Student: What is the starting design, and how does it sit on its target?

Tutor: It is a 69-residue minibinder against thiopurine S-methyltransferase from Alteromonadales.

Target: MEASFWHELWENGQTGFHEGQINRMLTQYAEQLALSAGSRVLLPLCGKTQDIQYFLARGIEVVGVELYEPAIRELFEILNVTPTISQAGAFTVYQAPKLTIYVGDFFAMDKSLLGPVDAIYDRAALVALPEPMRIEYSEHLMTISNLAKQLLICFEYDQSKMSGPPFAVTAEMVEQYYGSKYRINHLDRELVAGGLKGIDDASESVWLLDLGISTD

Starting binder: MSERAKEVKEFVEYLQSLSEEELKEVIEQLSEEEIEELQSYANELPSDEKLFLLKVFPMLAFGFDDYFQ

Folding the sequences together gives this model.
């Protein structure tokens, strides 16, 4: 039923969304998360990302956590949906069918409030943070999600050419943050079309982080 | 806390005092040197200022409109 709600909005041309605005790595690799209708995906530091519409179109429930409330107000304006707004602990909560955004401090989120999630989609979150904050962020993300599998999108470039943000996050860094808990699968690497803030040879990598299955 | 970390803390407190419109304008005009100082001293700052940077760094990385549309 909730998938019908979003499909009606799109079919009637009642949103500002065009499907070509969804991140290409997401559309190409999201099936690696093996989600189905009724699954629940966490988008940390989600801003007003239109990638949420990829999941909603497939009947997947989206939960986001974002500190900057004006981005979330704009998100719902773009969606052309009036959210229900409430409070839960330290968070202001924006809700629509299959869409919940917790506005507040990511580090104040806990497993009990968040509830179970089947996956994490990490884009524009990890790469936005300086390295000490990335360490704290990744540890907290693993805790509140109970090690949910992740689709993670990162940049690689020579940081002597630009100090960031966004930051270069290498395979060694991904291993540092996640390798003790996850199997790390490098799915693809492509040059960033048009460069990254003037860096011509920046690349974008997509990673699948899962718990792996022993064959013994 | 170092003398430079105290100066960075004062700058973050200034940012915290701004309206949302003013904050967006100031962030868009930060110099590369100012951004590097925020990065370098982020973990020396008290909890409230450090948390505020969790909001600022994504804005610096991607801009308000360009990445999330």
């Amino acid at each position: 039923m909730e998938a019908s709600f979003w499909h009606e909005l799109w079919e009637n041309g009642q949103t500002g969304f065009h499907e070509g605005q969804i991140n290409r790595m997401l559309t190409q690799y999201a099936e690696q998360l093996a989600l189905s209708a009724g699954s629940r995906v966490l988008l940390p530091l989600c801003g007003k990302t239109q990638d949420i519409q990829y999941f909603l179109a497939r009947g997947i429930e989206v939960v986001g956590v974002e500190l900057y409330e004006p981005a979330i107000r704009e998100l719902f304006e773009i969606l052309n949906v009036t959210p229900t707004i409430s409070q839960a602990g330290a968070f202001t909560v924006y809700q629509a069918p299959k869409l919940t955004i917790y506005v507040g401090d990511f580090f104040a989120m806990d497993k009990s409030l968040l509830g179970p999630v089947d996956a994490i989609y990490d884009r524009a979150a990890l790469v936005a943070l300086p390295e000490p904050m990335r360490i704290e962020y990744s540890e907290h993300l693993m805790t509140i999600s109970n090690l949910a599998k992740q689709l993670l999108i990162c940049f690689e470039y020579d940081q002597s050419k630009m100090s960031g943000p966004p930051f270069a996050v290498t395979a060694e860094m991904v291993e540092q943050y996640y390798g003790s808990k996850y199997r790390i699968n490098h799915l693809d690497r492509e040059l960033v079309a048009g460069g990254l803030k003037g860096i011509d040879d920046a690349s974008e990598s997509v990673w699948l982080l899962d718990l792996g299955i022993s064959t013994d | 806390m170092s003398e430079r970390a105290k100066e960075v803390k004062e700058f973050v407190e200034y940012l915290q005092s701004l309206s949302e419109e003013e904050l967006k304008e100031v962030i868009e005009q930060l110099s590369e040197e100012e951004i590097e100082e925020l990065q370098s001293y982020a973990n020396e700052l008290p909890s409230d200022e450090k948390l505020f940077l969790l909001k600022v760094f994504p804005m610096l990385a991607f801009g308000f409109d360009d990445y999330f549309q």

The binder's fourth helix lays mostly nonpolar side chains across target loops, including those bearing Leu67, Tyr68, Pro130 and Pro165. Its second and third helices and its tail add further contacts. Every structure and binding outcome here is computed, not measured.

Student: What's the predicted outcome of phenylalanine in place of Leu53, in the fourth helix?

Tutor: A reduction. The leucine only grazes the target's Met133, and the mutant has no reliable pose. The ring may be too bulky, but the contacts don't settle that.

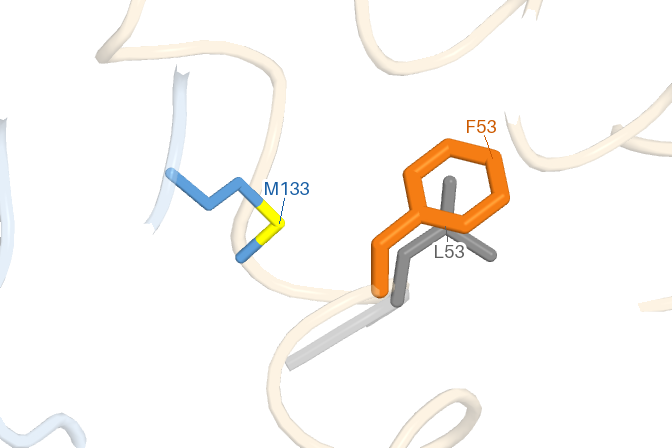
Phenylalanine in place of Leu53 near the target's Met133, with the old side chain gray, the new one orange and target residues blue. Each close-up shows one of several predicted models, with close polar atoms joined by dashes; the text goes by what most predictions agree on, which may be fewer bonds.

Student: With isoleucine in place of Asn43, in the third helix, and serine in place of Phe68, in the tail, should binding hold, rise or fall?

Tutor: It is expected to hold, roughly. Isoleucine rests on the target's Pro132 as asparagine does. Serine trades the ring's packing on the target's Cys46, Thr49 and Ala124 for a backbone hydrogen bond to Arg123, so that ring seems dispensable. The parent, our best design so far, stays.

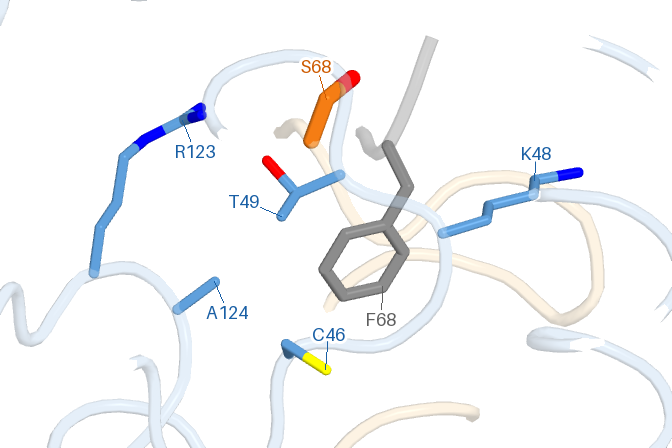
Serine in place of Phe68, with the target's Cys46, Thr49, Arg123 and Ala124.

Student: Your verdict on glutamine in place of Glu20, tryptophan in place of Pro58 and asparagine in place of Phe68: help, hindrance or neither?

Tutor: A predicted hindrance, with no dependable pose. In the parent, second-helix Glu20 forms a salt bridge with the target's Arg73, and fourth-helix Pro58 touches its Ala128. Lost charge or added bulk could matter, but neither is tested alone.

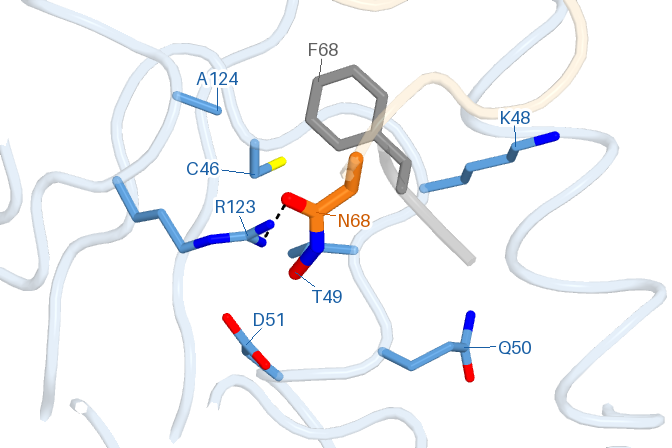
Asparagine in place of Phe68, with the target's Cys46, Thr49 and Ala124.

Student: Is binding diminished with valine in place of Ala42, phenylalanine in place of Ala61 and tryptophan in place of Phe64?

Tutor: Yes, severely, in the prediction, and no convincing pose emerges. In the parent, Ala42 brushes the target's Met133, Ala61 nestles against its Ala128, Pro165 and Pro166, and Phe64 lies on its Tyr68. All three side chains grow, so crowding is plausible.

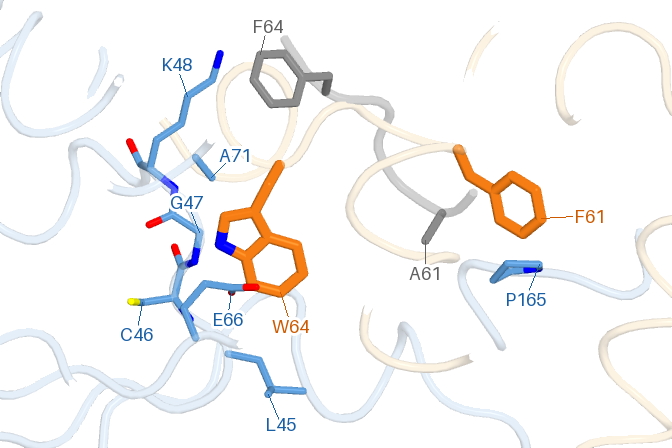
Phenylalanine in place of Ala61 and tryptophan in place of Phe64, overlaid on the parent's pose near the target's Lys48, Glu66 and Pro165.

Student: How would lysine in place of Ser47, in the fourth helix, and proline in place of Phe68 change engagement?

Tutor: They strengthen the modelled engagement, and this mutant becomes the parent. Ser47 has no lasting contact, while lysine just reaches the target's Asp105, an opposite charge. Proline gives up the ring's packing and finds no stable partner, though it may stiffen the tail. Neither mutation can be credited alone.

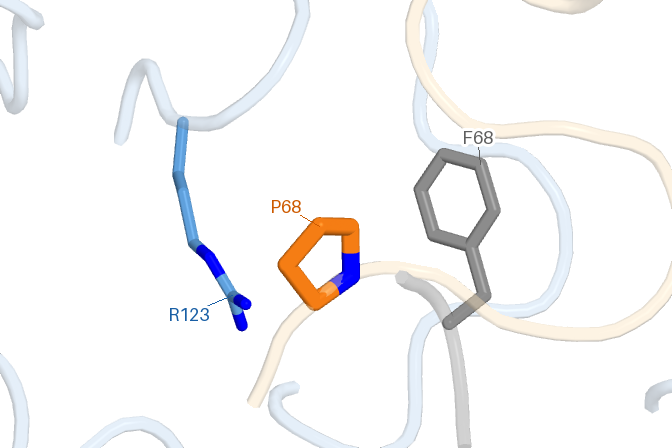
Proline in place of Phe68 near the target's Arg123, with the earlier binder overlaid on the mutant's pose.

Student: Assume threonine in place of Asn43, valine in place of Leu60 and tyrosine in place of Phe62. Is binding predicted to drop?

Tutor: Yes, and the pose becomes uncertain. In the parent, Asn43 meets the target's Pro132, Leu60 its Pro165, and Phe62 its Ala124, Phe155 and Pro166. A hydroxyl might sit badly in that last, nonpolar spot, and threonine and valine both suit helices poorly.

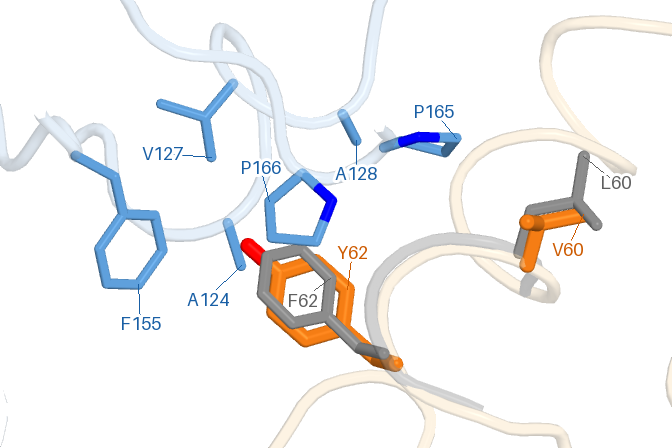
Tyrosine in place of Phe62 and valine in place of Leu60, with the target's Ala124, Phe155, Pro165 and Pro166.

Student: What's the outcome of methionine in place of Pro58?

Tutor: A predicted reduction. Methionine keeps the target's Ala128 and reaches its Leu45, but the binder's Leu54 loses the target's Phe107 and Met133, and the binder's Phe62 loses Phe155. In this parent, the longer side chain seems to unsettle its neighbors.

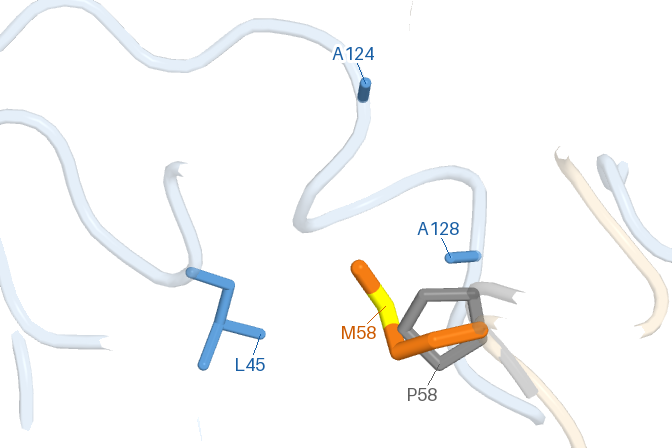
Methionine in place of Pro58, with the target's Leu45, Ala124 and Ala128.

Student: Would isoleucine in place of Glu20, phenylalanine in place of Leu54 and leucine in place of Phe62 keep, gain or lose binding?

Tutor: Lose it in part, the prediction says, and the pose moves. Position 20 leaves the target's Pro70, position 54 swaps its Leu129 for the charged Glu136, and position 62 abandons its nonpolar patch for Tyr68. A new salt bridge from the binder's Lys55 to the target's Asp105 apparently cannot compensate.

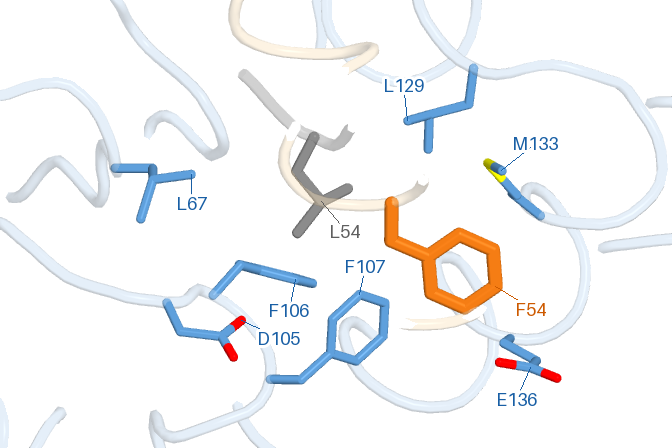
Phenylalanine in place of Leu54, with the target's Phe107, Leu129, Met133 and Glu136.

Student: And your verdict on phenylalanine in place of Gln39, isoleucine in place of Leu54 and methionine in place of Pro58?

Tutor: A predicted help, and all three carry forward. In the third helix, Phe39 forfeits glutamine's hydrogen bond to the target's Gly164, but adds Ser163 and Pro165 to its packing on Pro130 and Phe167. Aromatic rings often pack well against prolines. Ile54 exchanges the target's Phe107 for Leu67, and Met58 touches its Ala128. Since methionine alone fares worse, its companions probably accommodate or outweigh it.

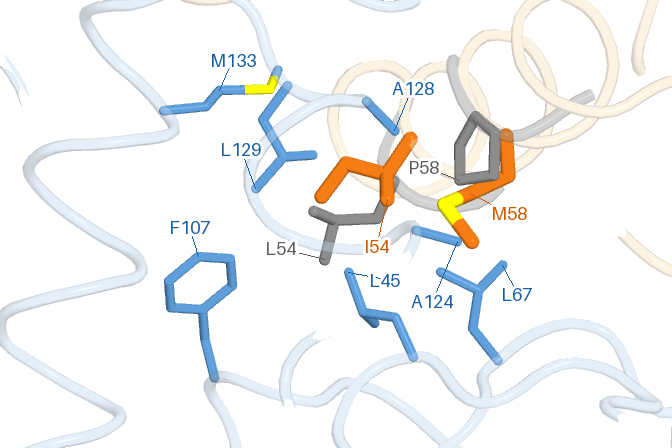
Isoleucine in place of Leu54 and methionine in place of Pro58, with the target's Leu67, Phe107, Ala128, Leu129 and Met133.

Student: Is binding diminished with isoleucine in place of Lys55, in the fourth helix?

Tutor: No, it is computed to improve, giving a new parent. Both side chains lie against the target's Leu67 and Tyr68. With the partners unchanged, I infer that this greasy surface prefers a wholly nonpolar group to a flexible, charged one.

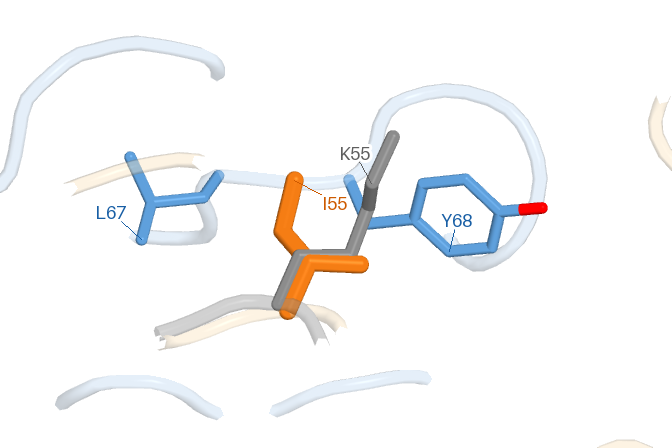
Isoleucine in place of Lys55, with the target's Leu67 and Tyr68.

Student: How would tyrosine in place of Phe57, in the same helix, change engagement?

Tutor: It greatly weakens the modelled engagement. Phenylalanine fits among the target's Pro130, Met133 and Pro165, whereas tyrosine retains only Pro165. The binder's Phe39 and Asn43 also lose contacts. The site probably lacks room or a partner for the hydroxyl.

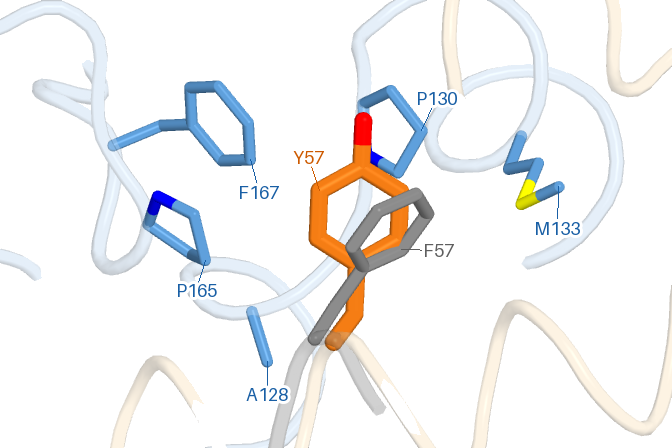
Tyrosine in place of Phe57, with the target's Pro130, Met133 and Pro165.

Student: Assume glycine in place of Ala42, aspartate in place of Lys47 and tyrosine in place of Phe57. Is binding predicted to drop?

Tutor: Yes, steeply. Glycine loses a faint touch on the target's Met133, aspartate removes the salt bridge Lys47 now makes with its Asp105, and tyrosine this time misses its Pro165. The binder's Asn43 and Lys50 lose their bonds to the target's Glu136. Tyrosine is very costly by itself, so the other two are hard to judge.

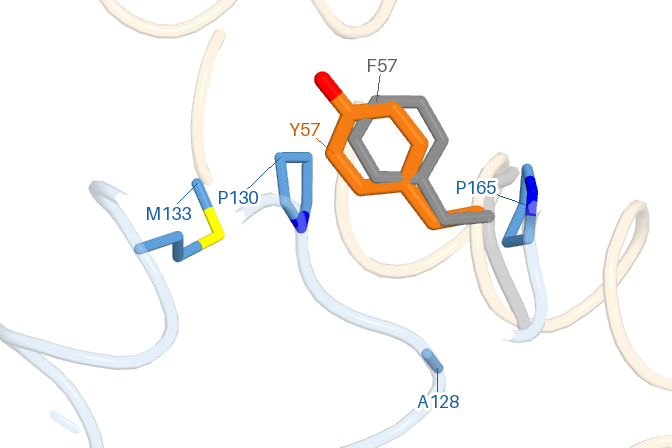
Tyrosine in place of Phe57, with the target's Ala128, Pro130, Met133 and Pro165.

Student: What's the outcome of methionine in place of Asn43?

Tutor: A large predicted reduction. In this parent, asparagine touches the target's Pro132 and hydrogen-bonds to its Glu136. Methionine adds packing on the target's Met133 but cannot make that bond, and the binder's Glu20 and Met58 each lose a contact. The bond may matter here; the earlier isoleucine is tolerated in a design that lacks it.

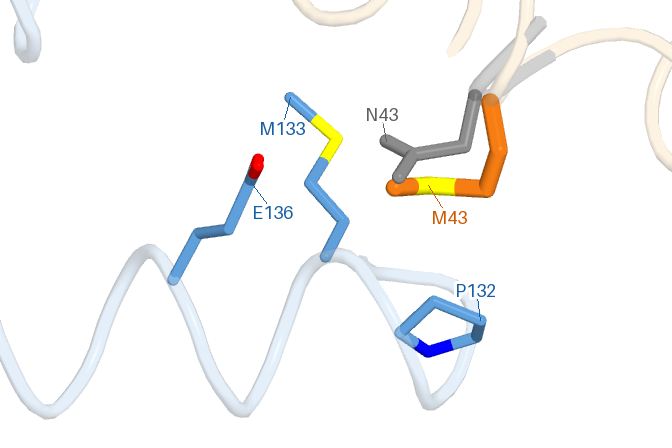
Methionine in place of Asn43, with the target's Pro132, Met133 and Glu136.

Student: Would asparagine in place of Ile55 keep, gain or lose binding?

Tutor: It is expected to lose some. Asparagine holds the target's Tyr68 but releases its Leu67, while contacts elsewhere come and go. As with lysine, a polar group seems a poorer match for this surface.

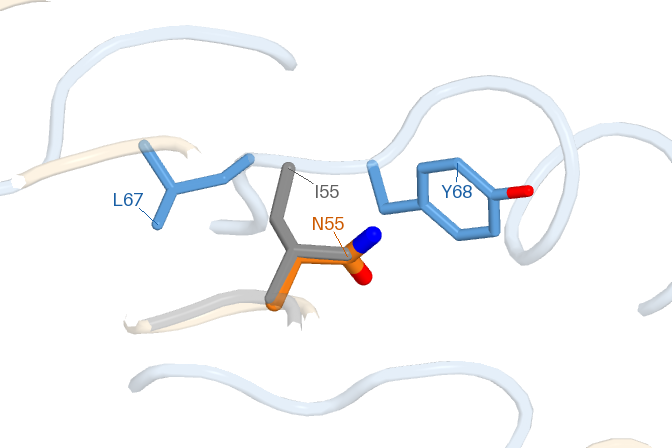
Asparagine in place of Ile55, with the target's Leu67 and Tyr68.

Student: Help, hindrance or neither: methionine in place of Asn43 with tryptophan in place of Phe62?

Tutor: A major predicted hindrance. The pose shifts, and the binder's positions 43 and 50 both lose their bonds to the target's Glu136. Tryptophan leaves the target's Ala124 for Phe155 and Pro166. Methionine alone already costs heavily, so tryptophan's share is unclear.

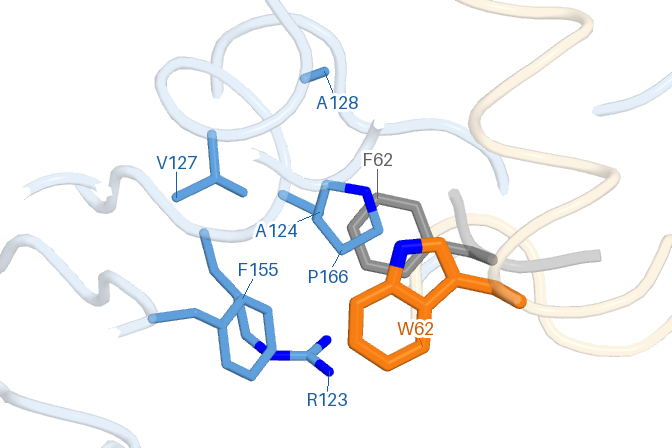
Tryptophan in place of Phe62, with the target's Ala124, Phe155 and Pro166.

Student: Which design is best overall?

Tutor: The one carrying Phe39, Lys47, Ile54, Ile55, Met58 and Pro68. It is predicted to bind far better than the start, with a confidently modelled interface in which Pro68 now hydrogen-bonds through its backbone to the target's Lys48 and Thr49.

Final binder: MSERAKEVKEFVEYLQSLSEEELKEVIEQLSEEEIEELFSYANELPKDEKLFLIIVFMMLAFGFDDYPQ

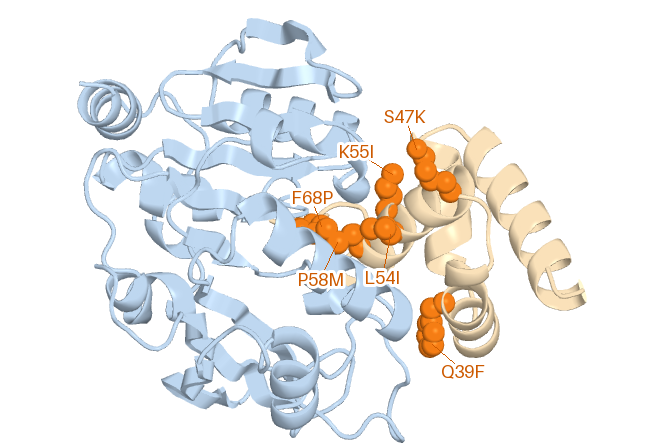
The final complex, target pale blue and binder pale orange, with side chains that differ from the start as orange spheres.

Student: So what does this target want from a binder?

Tutor: The predictions favor a nonpolar fourth-helix face, with isoleucine at 55 on the target's Leu67 and Tyr68, and phenylalanine at 57 among its Pro130, Met133 and Pro165. Phe39, Ile54 and Met58 are favored as a set. Around them go polar partners: the binder's Asn43 and Lys50 for the target's Glu136, and probably Lys47 for its Asp105.

They disfavor phenylalanine at 53, tyrosine at 57, methionine at 43, and lysine or asparagine at 55. Keeping the binder's Leu60, Ala61 and Phe62 looks prudent, though those are only ever changed alongside other mutations.